The surface that this antibody Fv covered was a short helix and the long loop after it, on a pyridoxamine 5'-phosphate oxidase N-terminal domain-containing protein. The heavy chain lay mostly along the helix, and the light chain along the loop. Every structure here, and every gain, loss or tie, was estimated by computation rather than measured.

The target sequence was: MPAGHRDTQGWPLSPEIEKFLAADGQGILTTLRPDGTLHSVPVSFTWDSEARLARVMTVGMSKKARNLVQAPGGRVSLCQRDNISSWVTLEGTGTVHDDAERLADGSRRYSERYGKDWLNPPNPVVIEIAVDRVMSRNV

The starting antibody was: VH: QVQLVQSGAEVKKPGASVKVSCKASGYKFTSAIMHWVRQAPGQGLEWMGRIFAIDGFTKYAPRLQDRVTMTRDTSTSTVYMELSSLRSEDTAVYYCARWSVFGDEYWGQGTTVTVSS VL: DVVMTQSPLSLPVTLGQPASISCKSSQSLESDDGYNGLNWFQQRPGQSPRRLIYWGSYRDSGVPDRFSGSGSGTDFTLKISRVEAEDVGVYYCMQRDHFPYTFGQGTRLEIK

Backbone model:
């Protein structure tokens, strides 16, 4: 019997969830368009357990970034799954930043998780997701 | 103005070590990734590795990994590259470069390291 | 390691004429986002290298519009629409998609 509260995780997150989010993998990021419809795309991201932040390195003209600029503090969902039956969903508030310090921090974390440096086109931004709800299954 | 100023030329014997400095100015030092590239006389460019200034996180070219160390000092805005167990084939001009993750690219003036017996 | 192969290695050009340099990689440089991790550098005699083109086709700040980059995947081209005397030097392609980062052998451009 599925129940939403049974999938919801408390804080601090389990070591298994932290390991899942640190391993190689992508998530599906969902943002709201201005017309209220959903936009979902695969993204690389990093998880900052101490700050409870997820970070997505992207460009300012991307639809995911523009959706958040147009609705500051909008809710987002970021779901990582493996190729079997395990998944973790991070939900929270998304903001977009382009200052050099946040970009450097995000790029550094990207390099650690993915083993390659993030290559950015002109006008890079970082999406920060202040995560306040975590759901998971088989992790 | 962004500037990368490297230490002066070095003459070393085989088996010694060399430490080249690269002092940065004109930007927020901790926002940068510093790369090191060398060029043997009459030859092309070889990437040696890079360091994140924010916390010193490094990645080195596998061919050099056992001999190269990159560090930084945030109080002086300086990055260092140390190459040990020098051989004659390490004779080269060594460049630091701020390759743009976040904008324009800048290179140091180069440091000539000569390894001879 | 990804091997970067440039051609030609020597390129004599008449002043004011176009020039074209080819760079081929042993692996695709296209990212998941459709961008290519391929840069072009110029090294004038006695100077440090200077980036001209990044991500295959984006001109760096201060680079004249007579320089253009094109290509994708494994095949890339740098073009100079009208060569000027200041363009003399060696041109390198470099890939940034796979560690270790690697350069082509270089193309020496000279005015004949």
């Amino acid at each position: 019997m599925p129940a939403g509260h049974r999938d919801t995780q408390g804080w601090p997150l389990s070591p298994e969830i932290e390991k899942f989010l640190a391993a190689d993998g992508q998530g599906i990021l969902t943002t709201l368009r201005p017309d209220g419809t959903l936009h979902s795309v695969p993204v690389s991201f990093t998880w900052d357990s101490e700050a409870r932040l997820a970070r997505v390195m992207t460009v300012g003209m991307s639809k995911k970034a523009r959706n958040l600029v147009q609705a500051p503090g909008g809710r987002v969902s970021l779901c990582q799954r493996d190729n079997i039956s395990s998944w973790v969903t991070l939900e929270g508030t998304g903001t977009v930043h382009d200052d050099a310090e946040r970009l450097a921090d995000g790029s550094r974390r990207y390099s650690e998780r993915y083993g390659k440096d993030w290559l950015n086109p002109p006008n890079p931004v970082v999406i920060e997701i202040a995560v306040d709800r975590v759901m998971s299954r088989n992790v | 103005q962004v500037q990368l100023v490297q230490s002066g030329a070095e003459v070393k014997k085989p088996g010694a070590s060399v430490k080249v400095s690269c002092k940065a100015s004109g930007y927020k030092f901790t926002s940068a990734i510093m790369h090191w590239v060398r060029q043997a006389p009459g030859q092309g460019l070889e990437w040696m590795g890079r360091i994140f200034a924010i916390d010193g996180f490094t990645k080195y070219a596998p061919r050099l990994q056992d001999r190269v160390t990159m560090t930084r000092d945030t109080s002086t805005s300086t990055v260092y590259m140390e190459l040990s167990s020098l051989r004659s084939e390490d004779t080269a001009v060594y460049y630091c470069a701020r390759w743009s993750v976040f904008g324009d690219e800048y290179w140091g003036q180069g440091t000539t390291v000569t390894v001879s017996s | 390691d990804v091997v970067m192969t440039q051609s030609p290695l020597s390129l004599p050009v008449t002043l004011g004429q176009p020039a074209s340099i080819s760079c081929k990689s042993s692996q695709s440089l296209e990212s998941d986002d459709g961008y290519n991790g391929l840069n072009w550098f110029q090294q004038r005699p006695g100077q440090s290298p200077r980036r001209l083109i990044y991500w295959g086709s984006y001109r760096d700040s201060g680079v004249p519009d007579r320089f253009s980059g094109s290509g994708s995947g494994t095949d890339f081209t740098l073009k100079i629409s009208r060569v000027e005397a200041e363009d003399v030097g060696v041109y390198y392609c470099m890939q940034r998609d796979h560690f270790p980062y690697t350069f082509g052998q270089g193309t020496r451009l000279e005015i004949k």

We'll mark the antibody's heavy and light chains H: and L:, leaving target residues without a prefix. Numbering runs sequentially along each chain, following no antibody scheme. Each design was compared with the best so far, the parent sequence.

We begin at the helix, with H: phenylalanine 52 to tyrosine. The original ring rested against Ser107, Arg108 and Ser111. In the model, the replacement rendered the binder less sticky toward the target, and it was dropped. No reliable structure emerged, but tyrosine adds only a hydroxyl, which may have lacked room or a hydrogen-bonding partner.

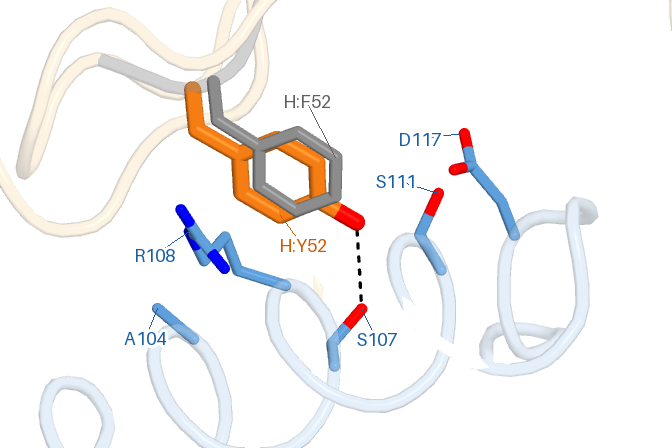
H: phenylalanine 52 (gray) to tyrosine (orange), with target residues including Ser107, Arg108 and Ser111 in blue. Dashes in these pictures mark polar contacts in a single prediction; the description keeps to bonds found in a majority of the models.

The next design paired H: arginine 50 to threonine with L: tyrosine 35 to arginine. H:Arg50 had formed a salt bridge with Asp117, while L:Tyr35 lay against Pro121. All told, this variant was predicted to bind more weakly, so the parent sequence stood. Its placement was uncertain, and losing either the charge pair or the ring against proline could have been responsible.

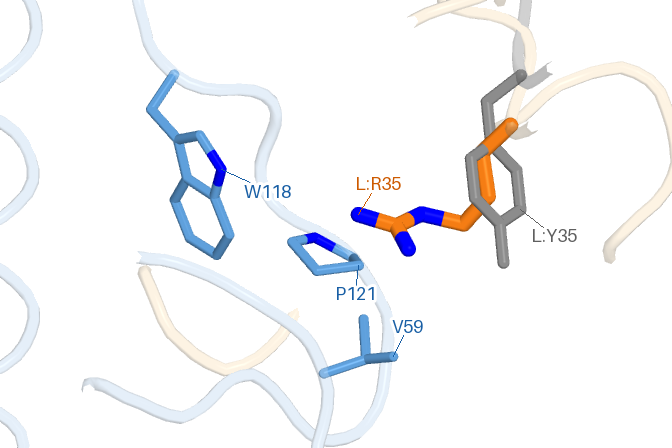
L: tyrosine 35 to arginine, with the target's Val59, Trp118 and Pro121.

Then came H: phenylalanine 102 to tyrosine with L: phenylalanine 99 to serine. The heavy-chain ring had touched Leu103, and the light-chain ring Lys116 and Asp117. Placed in the parent sequence, the pair seemed unfavorable to predicted binding and was set aside. The new contacts could not be trusted, though both replacements put polar groups where hydrophobic rings had packed.

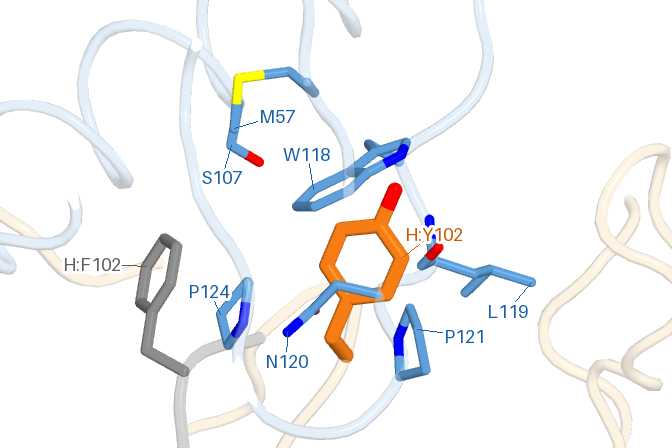
H: phenylalanine 102 to tyrosine, overlaid on the earlier pose, with target residues including Trp118, Asn120 and Pro124.

Another design changed only L: phenylalanine 99 to glutamine, again removing the ring beside Lys116 and Asp117. By computation, this left the binder less sticky, and phenylalanine stayed. There was no dependable pose, but a flexible amide was probably a poor substitute for a broad, flat surface against the loop.

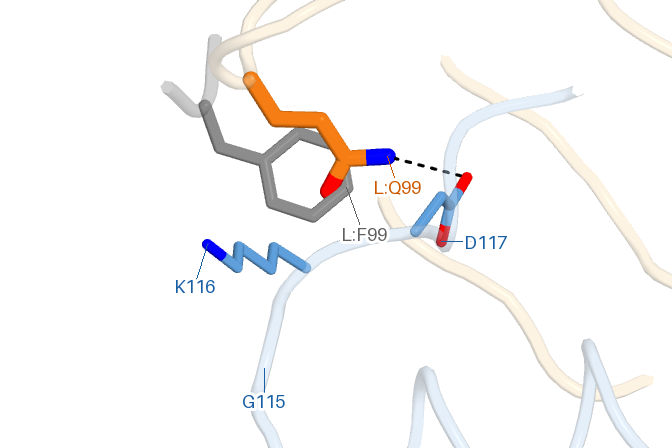
L: phenylalanine 99 to glutamine, with the target's Gly115, Lys116 and Asp117.

Nearby, L: tyrosine 101 to phenylalanine altered a residue that hydrogen-bonded to Asp117. Overall, the variant was expected to bind more weakly and was not kept. Its geometry was unresolved, but since only the hydroxyl had gone, that hydrogen bond probably mattered.

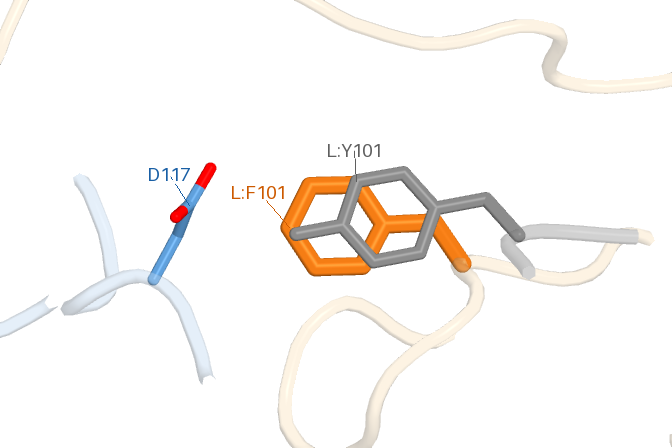
L: tyrosine 101 to phenylalanine, with the target's Asp117.

We turn to L: aspartate 33 to glutamate, where the aspartate had no consistent contact with the target. This replacement appeared strongly favorable to predicted binding and entered the parent sequence. L:Glu33 just grazed Met57, Thr58 and Val59. An extra methylene may have let the same charge reach this separate stretch of the target, although such faint contacts hardly explain so large a gain.

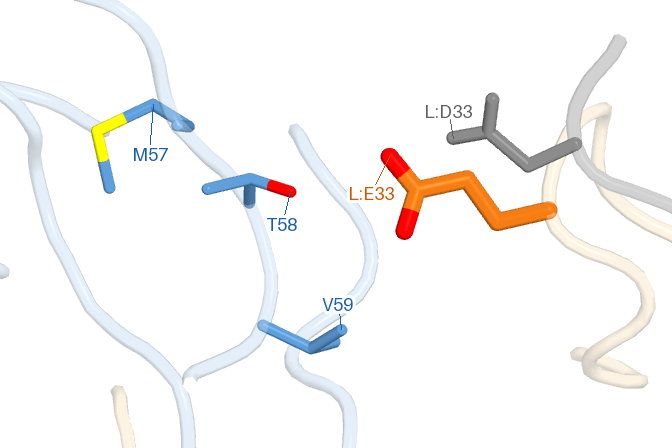
L: aspartate 33 to glutamate, with the target's Met57, Thr58 and Val59.

Back at the helix, H: serine 31 to threonine changed a residue resting on Ala100. In the model, this made the binder stickier, and it was carried forward. H:Thr31 touched both Ala100 and Glu101, while H:Val101 lost contact with Ala104. The added methyl plausibly gave a closer fit at the start of the helix.

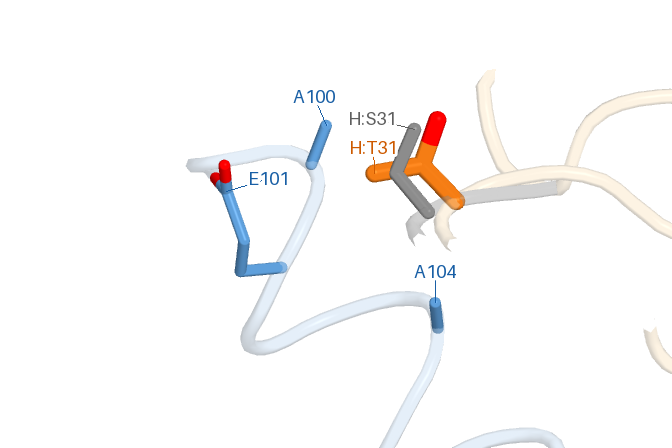
H: serine 31 to threonine, with the target's Ala100, Glu101 and Ala104.

The following design combined H: tryptophan 99 to glutamate with L: asparagine 36 to tyrosine. Neither original residue had steadily engaged the target. All told, the variant was predicted to bind more strongly, and both replacements were kept. H:Glu99 hydrogen-bonded to Asn120, and L:Tyr36 brushed Leu119. H:Ile54 and H:Val101 gained packing on the helix, while H:Ser100 and L:Trp55 lost hydrogen bonds to Asn120. A smaller, polar side chain may have suited that asparagine, but this comparison alone could not divide the credit.

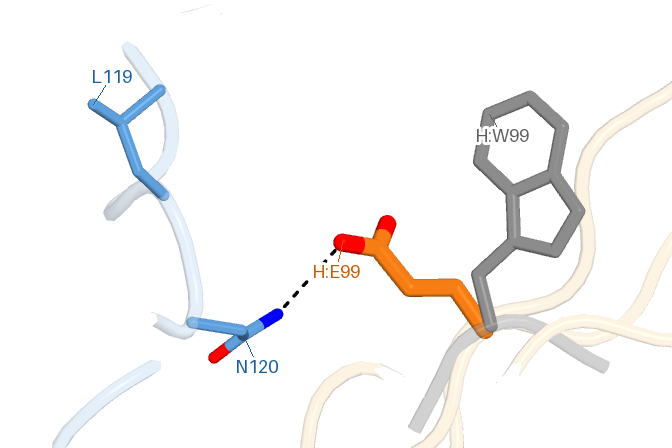
H: tryptophan 99 to glutamate, with the target's Leu119 and Asn120.

Next, H: threonine 31 to serine accompanied H: glycine 103 to leucine. The threonine had packed against Ala100, and the glycine had scarcely reached Asn120. Together they seemed highly unfavorable to modelled binding, and neither was retained. H:Ser31 still met Ala100, and H:Leu103 lay against Asn120, Pro121 and Pro122. However, H:Glu99 lost its bond to Asn120, and H:Phe102 lost Pro124. Leucine's bulk may have displaced its neighbors, adding to the likely cost of giving up threonine.

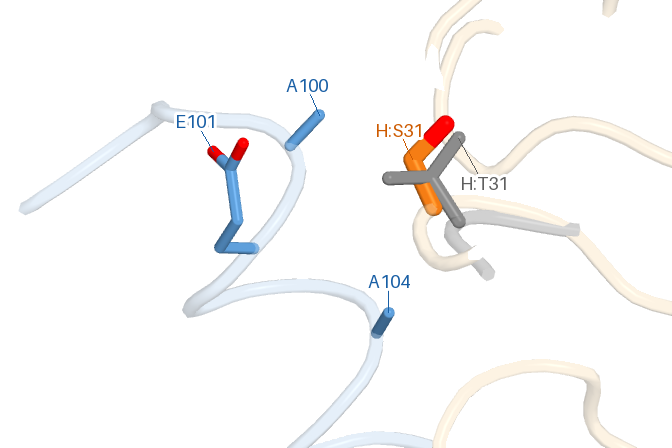
H: threonine 31 to serine, with the target's Ala100, Glu101 and Ala104.

A single replacement followed at that same faint contact with Asn120: H: glycine 103 to arginine. It rendered the modelled binder less sticky, so the parent sequence held. H:Arg103 packed against Asn120 and hydrogen-bonded to its backbone, but H:Phe102 lost Pro124 and H:Ile54 lost Ala104. A large side chain here seemed to make its contacts at the expense of others.

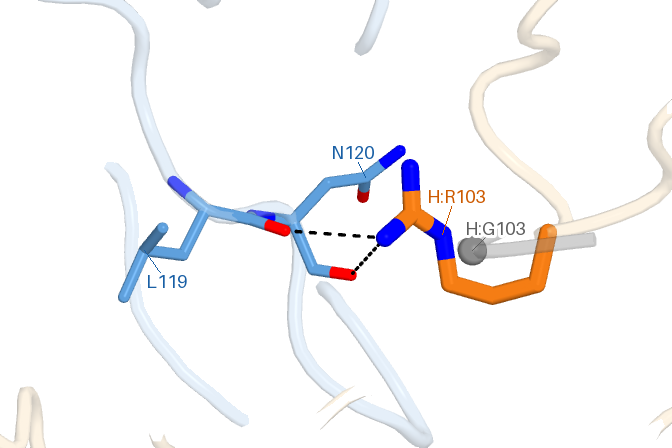
H: glycine 103 to arginine, with the target's Leu119 and Asn120.

With L: tyrosine 36 to asparagine, the residue skimming Leu119 returned to its starting identity. On balance, this variant was predicted to bind about the same, and tyrosine remained. L:Asn36 made no lasting contact, and losses elsewhere, including a hydrogen bond from L:Glu33 to Thr58, had little apparent cost. This suggested that H:Glu99 had supplied most of the earlier paired gain.

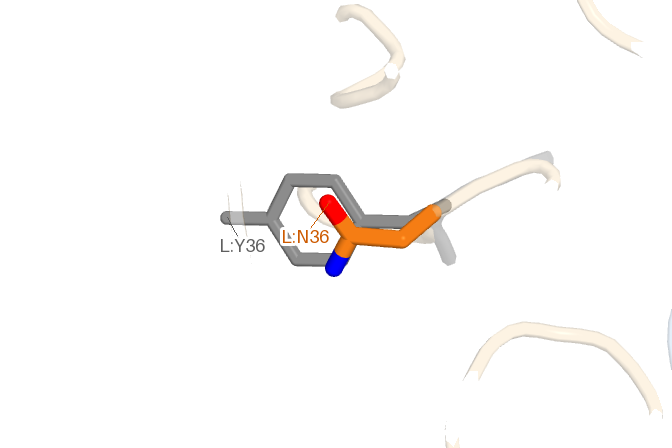
L: tyrosine 36 to asparagine, with no target residue near enough to draw.

We move to H: arginine 50 to leucine, made alongside H: phenylalanine 102 to methionine. The arginine had held its salt bridge with Asp117, and the phenylalanine by now sat against Ala100, Leu103 and Pro124. In the parent sequence, these replacements appeared severely unfavorable to predicted binding, and both were left behind. The complex could not be modelled with confidence. Leucine offered no charge to complement Asp117, and flexible methionine may have filled the hydrophobic patch less well than a ring, but their effects could not be separated.

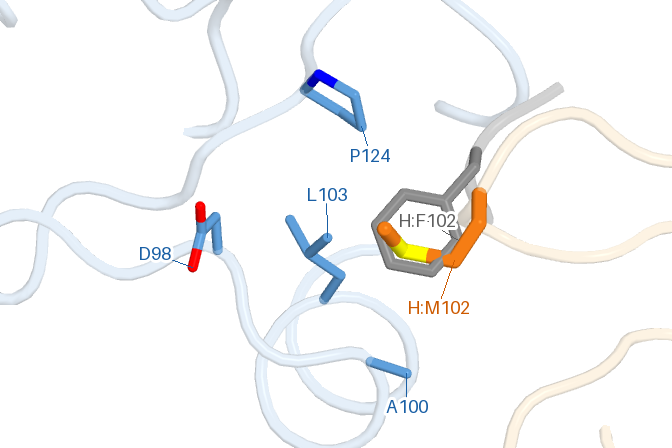
H: phenylalanine 102 to methionine, with the target's Asp98, Ala100, Leu103 and Pro124.

Another pairing joined H: glycine 103 to asparagine with L: aspartate 97 to glutamine. The old residues had lightly touched Asn120 and Lys116, respectively. By computation, the pair rendered the binder stickier toward the target, and both were adopted. H:Asn103 hydrogen-bonded to the backbone of Asn120, and L:Gln97 grazed Lys116 and Leu119. H:Val101 and L:Trp55 regained hydrogen bonds to Asn120, and L:Asp32 formed a salt bridge with Lys116, while H:Glu99 and L:Glu33 lost their hydrogen bonds. H:Arg103 had made the same backbone bond as H:Asn103, so that bond alone was no explanation. Asparagine's smaller size, the light-chain replacement, or both may have helped.

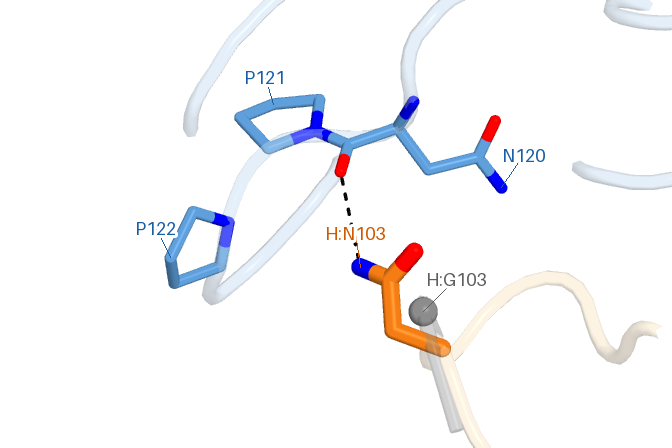
H: glycine 103 to asparagine, with the target's Asn120, Pro121 and Pro122.

Then H: aspartate 55 to tyrosine came with H: valine 101 to isoleucine. The aspartate had formed a salt bridge with Arg108. The valine had nestled among Ala100, Leu103 and Ala104, its backbone bonded to Asn120. All told, this variant was predicted to bind far more weakly and was discarded. No credible arrangement emerged, leaving the lost charge pair and crowding against the helix as possible causes.

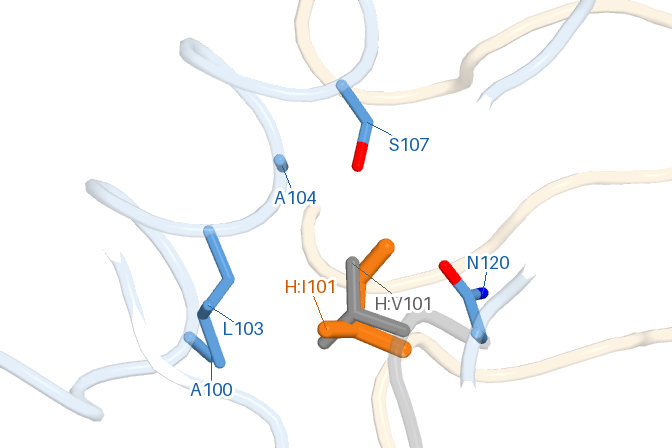
H: valine 101 to isoleucine, with target residues including Ala100, Leu103, Ala104 and Asn120.

The best design therefore carried H:Thr31, H:Glu99, H:Asn103, L:Glu33, L:Tyr36 and L:Gln97. It was predicted to bind far better than the start, with a confidently modelled interface.

Its sequence was: VH: QVQLVQSGAEVKKPGASVKVSCKASGYKFTTAIMHWVRQAPGQGLEWMGRIFAIDGFTKYAPRLQDRVTMTRDTSTSTVYMELSSLRSEDTAVYYCARESVFNDEYWGQGTTVTVSS VL: DVVMTQSPLSLPVTLGQPASISCKSSQSLESDEGYYGLNWFQQRPGQSPRRLIYWGSYRDSGVPDRFSGSGSGTDFTLKISRVEAEDVGVYYCMQRQHFPYTFGQGTRLEIK

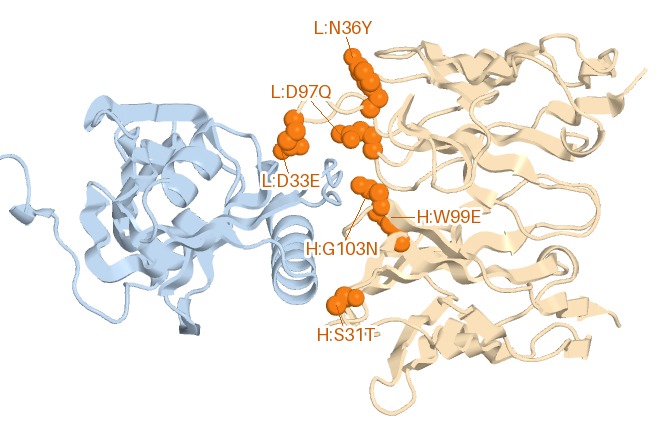
The whole final complex, with the target pale blue, the binder pale orange and side chains that differ from the start as orange spheres.

So what did this target want from a binder? Along the helix, the predictions favored threonine at H:31 and phenylalanine over tyrosine at H:52. The best model also relied on hydrophobic packing by H:Phe57, H:Val101 and H:Phe102, and paired H:Lys28 with Glu101 and H:Asp55 with Arg108, though none of those was varied alone.

Along the loop, the predictions favored surrounding Asp117 with the charge of H:Arg50, the ring of L:Phe99 and the hydroxyl of L:Tyr101. Near Asn120, they favored modestly sized polar residues: H:Glu99, and H:Asn103 in company with L:Gln97. At the rim, they strongly preferred glutamate to aspartate at L:33, while L:36 tolerated either residue tried. They argued against making the contact rings more polar, against designs that gave up salt bridges, and against bulk at H:103, even when it added contacts of its own.